The target was the gamma subunit of biotin-independent malonate decarboxylase, or a portion of it, with the sequence: MSLPLRSLLDALFPRGHDVAVEDSVLTGTASTDDGEVTVIGTADKLEVGVDHALALAETVLASTAAHPHRPIVMLVDTAGQRLARRDELLGINGCFAHLAQTLDLARRRGARLVTLGYGESVSGGCG

The starting binder was a nanobody of 113 residues: DVQLQASGGGSVQAGGSLRLSCVASQNVSDFDLVGWYRQVPGSQRERVALIFLGEIHYAGSVEGRFTISRDNAKNSIYLQMNNLKPEDSAVYYCRAFETQTYWGQGTQVTVSS

A model of the two together, with the target as the first chain:
């Protein structure tokens, strides 16, 4: 995990986090004032492929099965001059469609989704 | 405990066909993801074909040549492999995922030029 990404996670989750980065995909959990959250995300300006989207979706499915109401925080690398927009984050290609279906299923089962863009600045969203 | 039994591997000349089968010990409709991976010695397991939440995904190297399907009545997942190439030689593993992953024992595919 890069030093800037670790610093961001420490700042976002000062109560603690256990987030791993593999192949520029973030998965794990964090502690907040309101309880535990599931963390998923991307790093290193990742161009998301099928295997990346599947790893994210599998984490969401496992979180929903074990903890139906646990919030899911998605961190998206928006480094550079890119603006953090929902349509840019979810894309139209097939691998994002499956992730979107999985996130929608989690929401229907009671999970709350928060999407945050990071890079040159951190911004928050609520789903 | 879920058991997956893979079969159908063998040796074939380039341009030939094989059909892999994977029989599950429970309904395959219970899984959110079913599919096939392959591994050559010294490399990580790589995706070949998956059915995930009803959508089919292929690795680019096999698209147009391989077809994944499932038969819920027989609790089976299939991989029809056509126009086989030497680079398709590998051990093929079936996978099923609900809250955790289950792997089959693998079946060897060898394609000679």
């Amino acid at each position: 995990m890069s030093l800037p990404l670790r610093s961001l996670l420490d700042a976002l989750f000062p109560r603690g986090h256990d987030v791993a980065v593999e192949d520029s995909v973030l998965t794990g959990t964090a502690s907040t004032d309101d309880g535990e959250v599931t963390v998923i995300g991307t790093a290193d300006k990742l161009e998301v492929g099928v295997d990346h989207a599947l790893a994210l979706a599998e984490t969401v499915l496992a979180s929903t099965a074990a903890h139906p109401h646990r919030p899911i925080v998605m961190l998206v690398d928006t480094a550079g001059q890119r603006l953090a927009r929902r349509d840019e984050l979810l894309g139209i290609n097939g691998c994002f469609a499956h992730l979107a279906q999985t996130l929608d299923l989690a929401r229907r089962r009671g999970a709350r989704l928060v999407t945050l863009g990071y890079g040159e600045s951190v911004s928050g969203g609520c789903g | 405990d879920v058991q997956l039994q893979a079969s159908g591997g063998g040796s074939v000349q380039a341009g030939g066909s094989l059909r892999l089968s994977c029989v599950a010990s429970q309904n395959v409709s219970d899984f959110d993801l079913v599919g096939w991976y392959r591994q050559v010695p010294g490399s990580q397991r790589e995706r070949v074909a998956l059915i995930f939440l009803g959508e089919i995904h292929y690795a680019g190297s096999v698209e147009g040549r391989f077809t994944i399907s499932r038969d819920n009545a027989k609790n089976s997942i299939y991989l029809q492999m056509n126009n086989l190439k030497p680079e398709d030689s590998a051990v093929y593993y079936c996978r099923a995922f609900e809250t955790q992953t289950y792997w089959g024992q693998g079946t060897q595919v060898t394609v000679s030029s």

The site lay on two helical stretches of the target. One carried the nonpolar Val50, Ala53, Leu54, Ala57, Leu61, Ala62 and Ala65, along with the acidic Asp51 and Glu58. The other carried His98, Gln101, Thr102, Leu105 and Arg109. Residues are numbered sequentially along each chain, not by an antibody scheme. Every structure and binding effect described here was computed rather than measured. Each trial was made on the best design so far, called the reference, and judged against it.

In the first trial, L50I was predicted to enhance engagement with the target. The starting design could not be placed reliably, whereas the variant settled with Ile50, in CDR2, against the target's Leu54. Isoleucine has the same size as leucine but branches closer to the backbone, so the benefit probably came from shape. The variant became the reference.

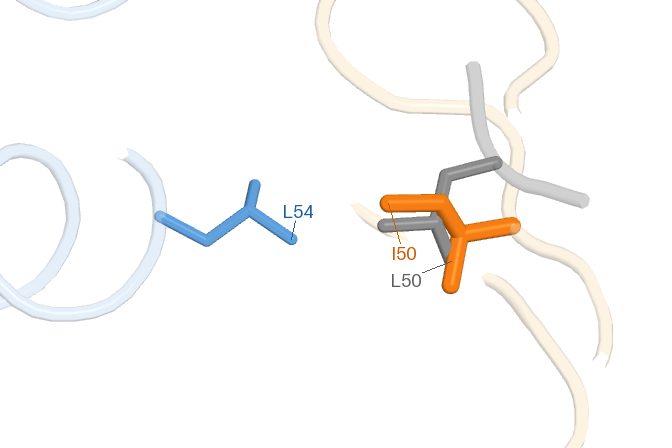
L50I beside the target's Leu54, with the old side chain in gray, the new one in orange and the target in blue. Here and below, any dashes link polar atoms that lie close in one sampled model; some don't hold up in repeat predictions, and the text doesn't count them.

Once F52Y and E55I were in the sequence, predicted affinity was far lower. In the reference, Phe52 of CDR2 lay against the target's Leu54, Ala57, Leu61 and His98, and the binder's Glu55 hydrogen-bonded to that histidine. The variant had no dependable pose. Burying a hydroxyl or losing the hydrogen bond could each have been costly, but the trial did not separate them.

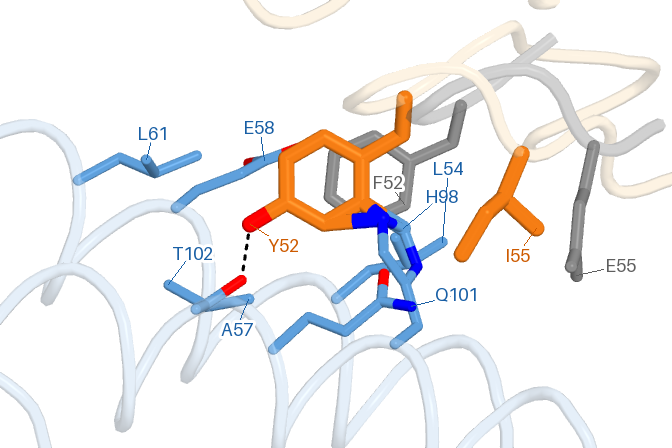
F52Y and E55I, with target residues including Leu54, Ala57, Leu61 and His98.

The variant with D32Y and L33V outperformed the reference in modelled binding, and both replacements were kept. These CDR1 positions retained their partners, residue 32 on the target's Leu61 and residue 33 on its Leu54, although the binder's Phe52 lost touch with Leu61. An aromatic ring is a more natural neighbor for leucine than a carboxylate, which may explain the gain, but the smaller valine could also have contributed.

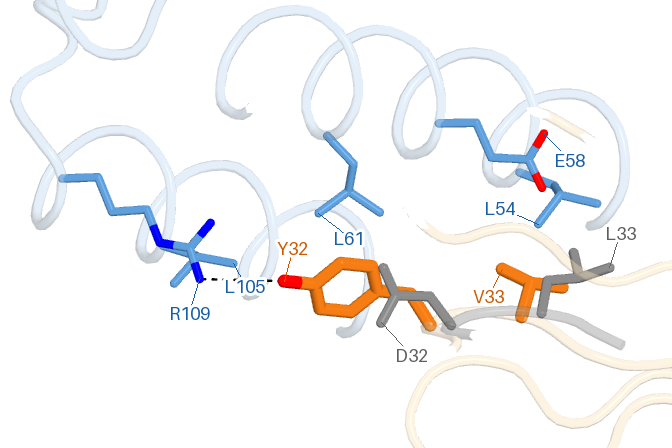
D32Y and L33V, with the target's Leu54, Glu58, Leu61, Leu105 and Arg109.

Against the target, F52M was predicted to perform far worse than the reference. Methionine reached the same target residues as phenylalanine, namely Leu54, Ala57 and His98, but the nanobody shifted. Among other rearrangements, its Val33 left the target's Leu54 and its Leu53 left the target's His98. A flexible chain apparently could not hold the arrangement that a flat, rigid ring had supported.

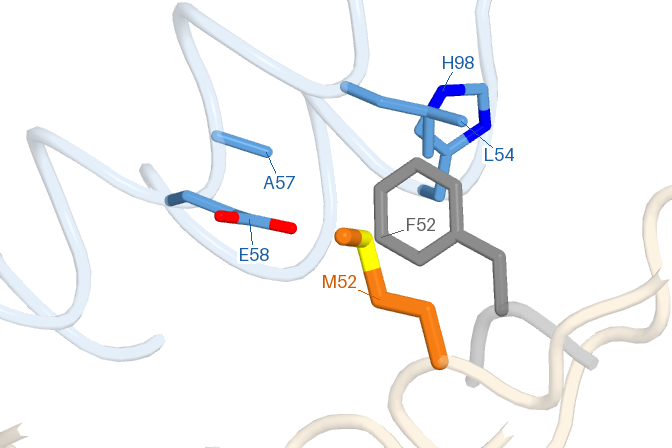
F52M among the target's Leu54, Ala57, Glu58 and His98.

In the computational screen, Y32E with F97T weakened binding sharply and left no reliable pose. The binder's Tyr32 and its CDR3 residue Phe97 had both covered the target's Leu61, with Phe97 also resting on the target's Glu58. Exchanging the two rings for an acid and a small polar side chain probably stripped away much of that cover.

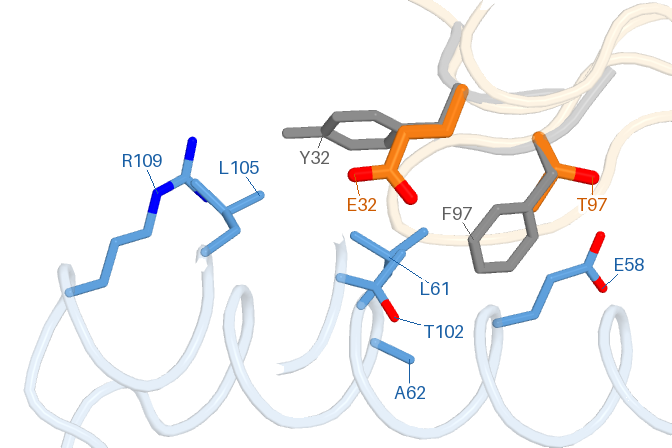
Y32E and F97T laid onto the earlier design's pose, with target residues including Glu58, Leu61 and Leu105.

When the binder took on L53V and F97W, its expected engagement was severely impaired. Its Leu53 had leaned on the target's His98, and its Phe97 on the target's Glu58 and Leu61, but the variant could not be positioned with confidence. Valine may have been too short, or tryptophan too bulky, even though both preserved the chemical class.

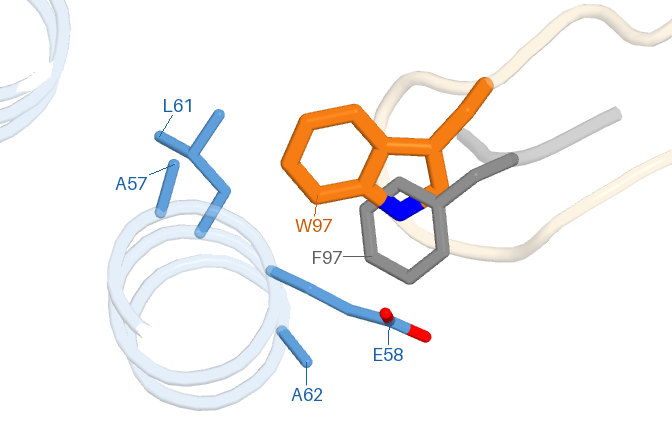
F97W beside the target's Ala57, Glu58, Leu61 and Ala62.

With V33F and L53I in place, computed affinity was much lower. The binder's Val33 had touched the target's Leu54 and its Leu53 the target's His98, and no trustworthy arrangement replaced these contacts. Crowding by the large ring at position 33 was a plausible cause, though the altered branching at 53 could not be excluded.

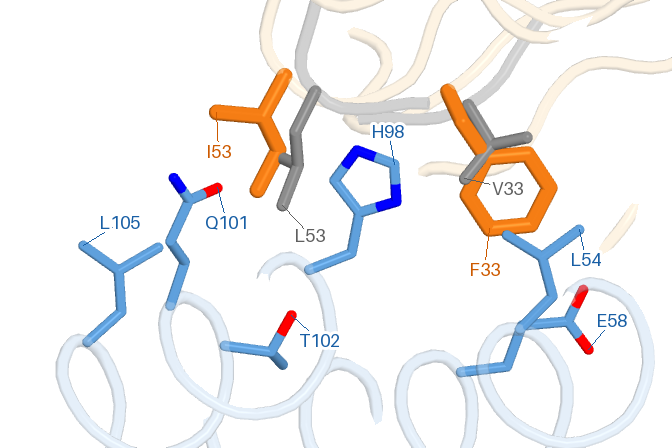
V33F and L53I, with target residues including Leu54, Glu58, His98 and Thr102.

The variant carrying V33S and F97I fell far short of the reference in predicted binding, and its pose was uncertain. Serine put a hydroxyl where valine had met the target's Leu54, while isoleucine removed the aromatic face from the target's Glu58 and Leu61. Either could have loosened the packing along this helix.

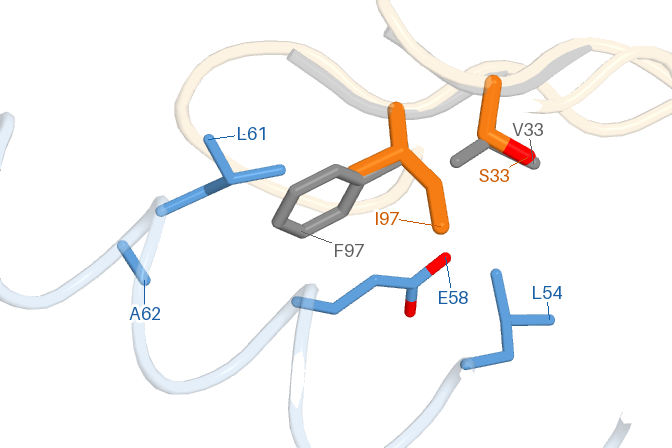
F97I and V33S laid onto the earlier design's pose, with the target's Leu54, Glu58, Leu61 and Ala62.

Tried alone, F97K performed far worse than the reference in the calculations. Lysine could in principle have paired with the target's Glu58, yet no settled complex emerged. This suggested that the ring's packing against the target's Glu58 and Leu61 was worth more than a complementary charge, and that losing Phe97 had contributed to the earlier paired setbacks.

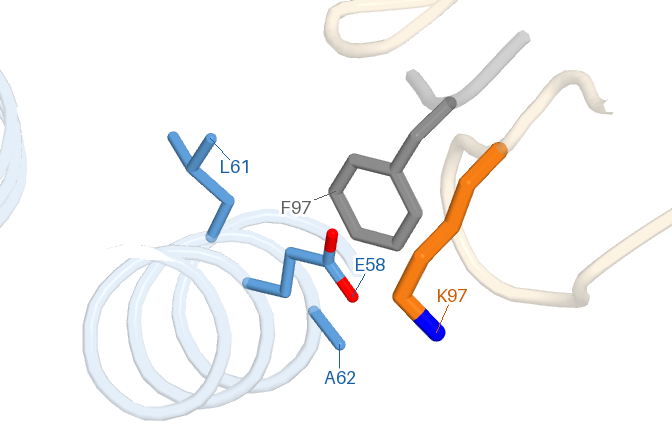
F97K beside the target's Glu58, Leu61 and Ala62.

E55D was predicted to leave binding about the same. Aspartate, like glutamate before it, lay against the target's His98 and hydrogen-bonded to it, so the shorter acid seemed to have sufficient reach. The reference kept Glu55.

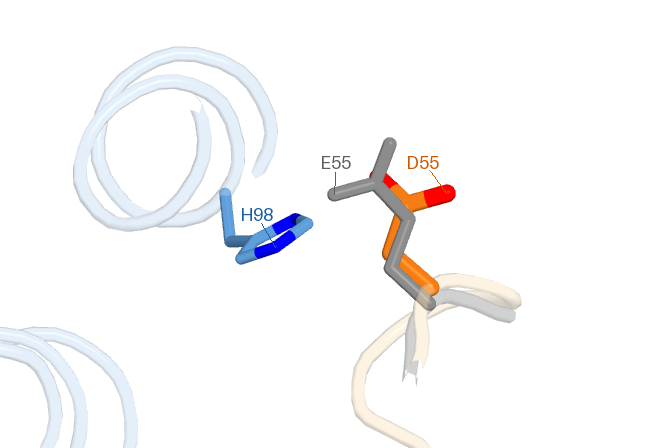
E55D beside the target's His98.

On taking up F52I, the binder was expected to engage the target far less well. Isoleucine stayed on the target's His98 but exchanged its Leu54 and Ala57 for Gly94 and Cys95. In the shifted pose, the binder's Tyr32 and Val33 lost their leucine partners, and new hydrogen bonds elsewhere evidently did not compensate. As with methionine, nonpolar character alone appeared insufficient.

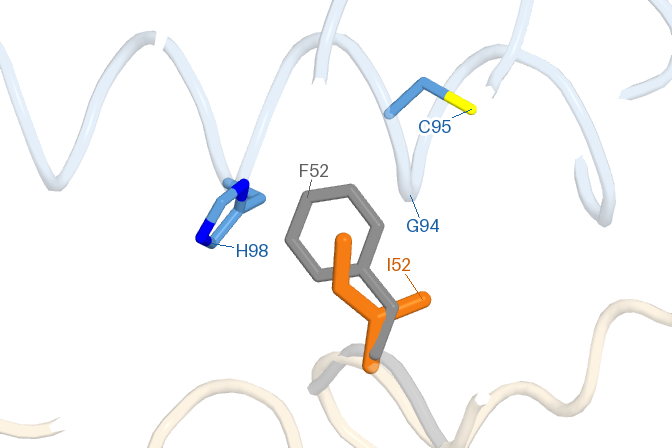
F52I with the old binder laid onto the new pose, near the target's Gly94, Cys95 and His98.

Once L53Y and F97E were introduced, modelled affinity was far lower. The former contacts, binder Leu53 with target His98 and binder Phe97 with target Glu58 and Leu61, gave way to no definite pose. Placing an acid near Glu58 while removing the ring was a likely liability, and the tyrosine's own effect could not be read.

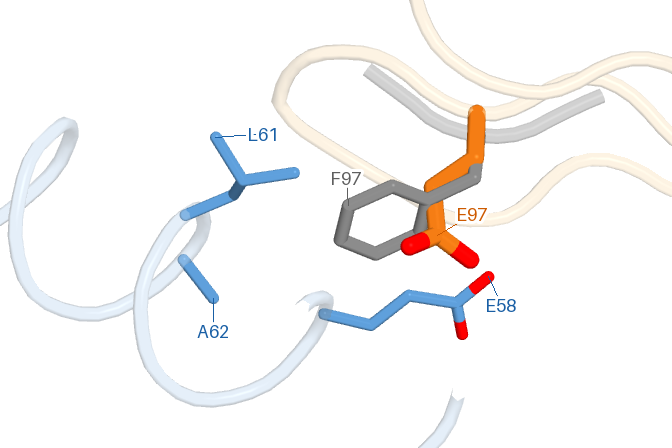
F97E laid onto the earlier design's pose, with the target's Glu58, Leu61 and Ala62.

The T101V variant surpassed the reference in predicted binding and took its place. This CDR3 replacement exchanged a hydroxyl for a methyl group with little change in shape. Both side chains only grazed the target's Glu58, so the contacts did not explain the gain.

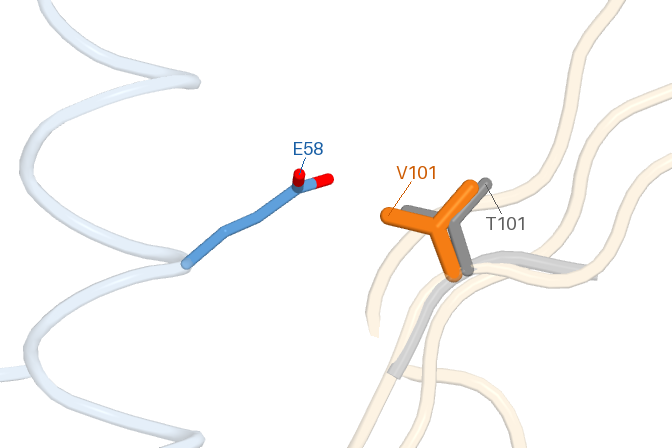
T101V beside the target's Glu58.

The variant with I50L and H57L was computed to perform worse than the reference. The binder's His57 had rested on the target's Val50 and hydrogen-bonded to its His98, whereas Leu57 merely lay against His98. Binder residue 50, returned to leucine, kept a faint contact with the target's Leu54 but no longer brushed its Val50, and the pose shifted. Both the missing hydrogen bond and the reversal of the first replacement may have mattered.

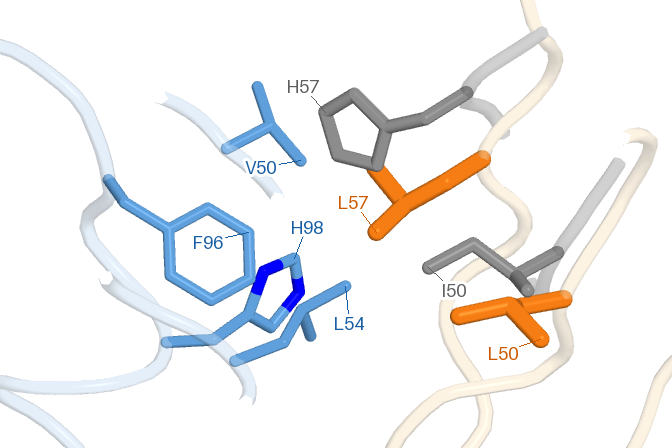
H57L and I50L, with the target's Val50, Leu54, Phe96 and His98.

In the screen, L53Y with E98L was predicted to strengthen binding, and both were carried forward. The binder's Leu53 had reached only the target's His98, whereas Tyr53 spread across His98, Gln101 and Thr102 and hydrogen-bonded to the threonine. Binder residue 98, in CDR3, only skimmed the target's Leu61 before and after. A ring with a polar tip suited this more polar helix and offered the readier explanation, although neither replacement was tested alone.

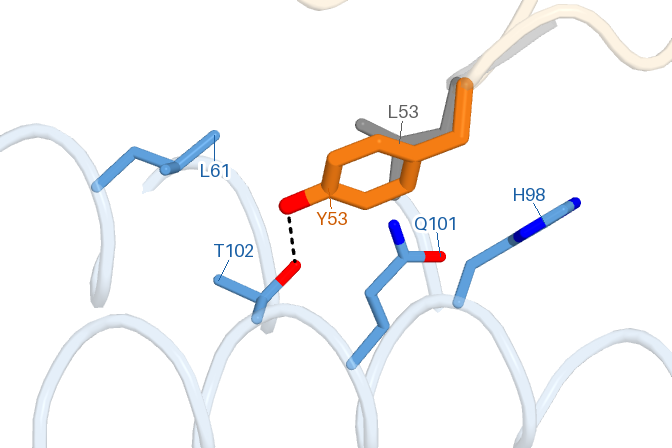
L53Y with the target's Leu61, His98, Gln101 and Thr102.

When the binder acquired E55Y and L98F, its predicted engagement was greatly impaired. Its Glu55 had lain against the target's His98, but the variant adopted a different pose, with Tyr55 on the target's Leu90, Gly91 and Gly94 and hydrogen-bonded to the Leu90 backbone. The binder's Phe98 found no lasting partner where leucine had grazed the target's Leu61. The new contacts seemed a poor exchange for the established arrangement.

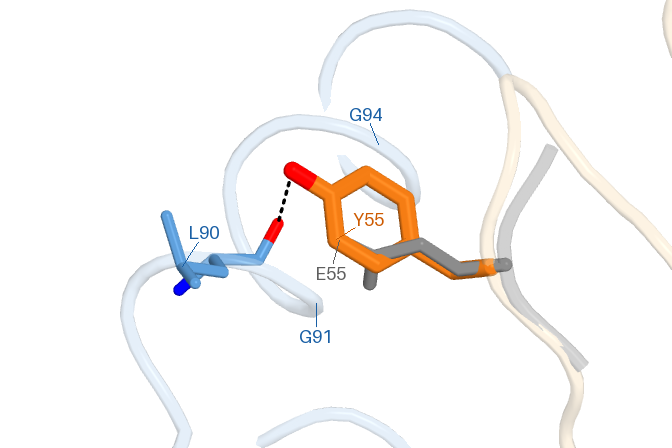
E55Y with the old binder laid onto the new pose, near the target's Leu90, Gly91 and Gly94.

With V33W and F52I in the sequence, expected affinity was much lower. The binder's Val33 and Phe52 had shared the target's Leu54, with Phe52 also reaching its Ala53, Ala57 and His98. Both new side chains gathered on His98 alone, the tryptophan forming a hydrogen bond. As the pose moved, the binder's Tyr32 left the target's Leu61 and Leu105, and its Tyr53 lost the bond to the target's Thr102. F52I had already been damaging by itself, so tryptophan's share remained unclear.

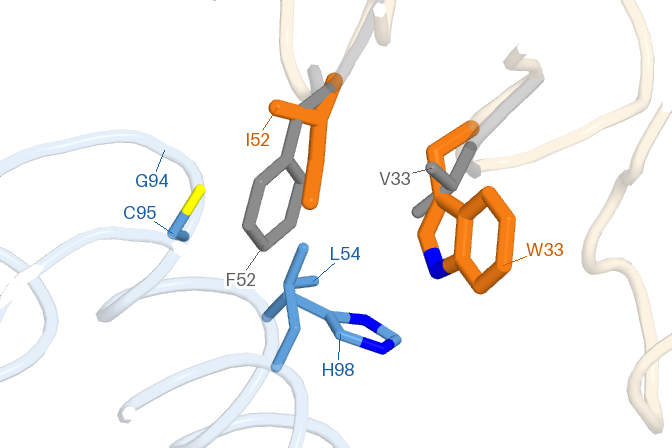
F52I and V33W with the old binder laid onto the new pose, near the target's Leu54, Gly94, Cys95 and His98.

The F52L variant underperformed the reference in modelled binding. Leucine kept the contact with the target's His98 but not those with its Ala53, Leu54 and Ala57, and the binder's Tyr53 no longer packed against the target's Thr102. The penalty was milder than those seen with methionine or isoleucine, perhaps because the overall pose held, but leucine seemed too small to span both helices.

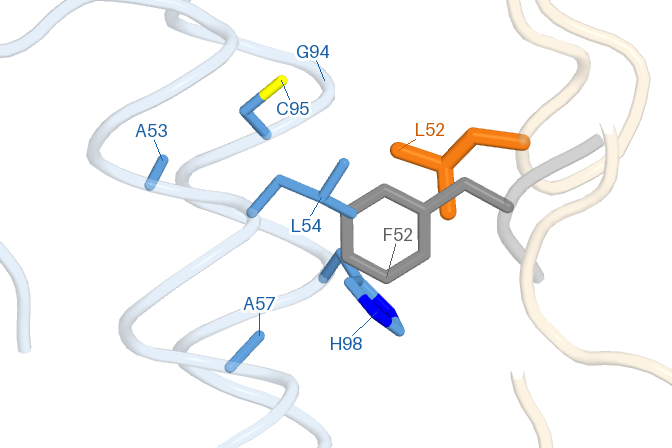
F52L with target residues including Ala53, Leu54, Ala57 and His98.

Against the target, Y32I with Y53Q was predicted to do worse than the reference. Ile32 retained the target's Leu61 but gave up its Leu105. Gln53 hydrogen-bonded to the target's His98 in place of tyrosine's broad packing and its bond to Thr102. Reduced coverage at either position could have accounted for the loss.

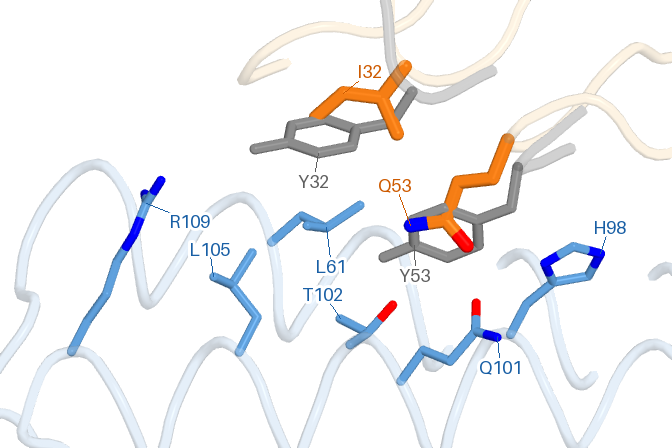
Y53Q and Y32I, with target residues including Leu61, His98, Thr102 and Leu105.

The best design overall carried D32Y, L33V, L50I, L53Y, E98L and T101V. It was predicted to bind far better than the starting nanobody, and its interface was modelled with confidence.

Its sequence was: DVQLQASGGGSVQAGGSLRLSCVASQNVSDFYVVGWYRQVPGSQRERVAIIFYGEIHYAGSVEGRFTISRDNAKNSIYLQMNNLKPEDSAVYYCRAFLTQVYWGQGTQVTVSS

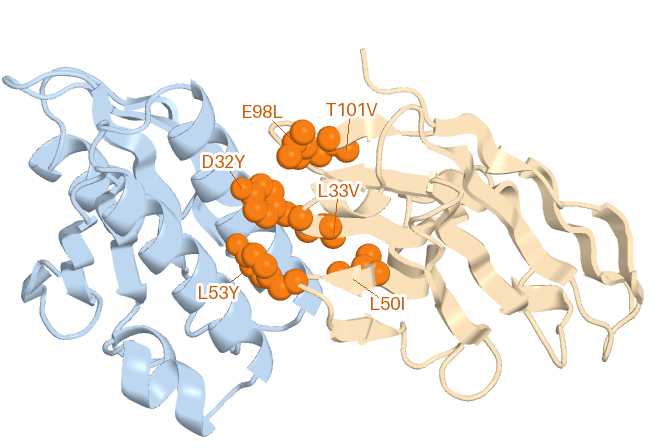
The whole final complex, with the target in pale blue, the binder in pale orange and the side chains that differ from the start as orange spheres.

The predictions favored a binder that laid aromatic rings across both helices. Phe52 bridged the target's Ala53, Leu54 and Ala57 to its His98, and Phe97 covered the target's Glu58 and Leu61. Tyr32 lay on the target's Leu61 and Leu105, while Tyr53 combined packing with a hydrogen bond to the target's Thr102, although each tyrosine entered alongside another replacement. Compact, branched nonpolar side chains suited binder positions 33 and 50, near the target's Leu54, and valine was preferred at binder position 101 for no evident reason.

Polar residues completed the modelled interface. The binder's framework Arg47 and CDR3 Arg95 formed salt bridges with the target's Asp51 and Glu58, respectively, and its Thr99 met the target's Ala65, though none of these was varied. The binder's His57 hydrogen-bonded to the target's His98, beside which either acid served at binder position 55. The predictions argued most directly against an aliphatic residue in place of Phe52 or lysine in place of Phe97. Every paired replacement that altered either phenylalanine also fared badly, as did those that put a large ring at binder position 33 or removed the acid at 55.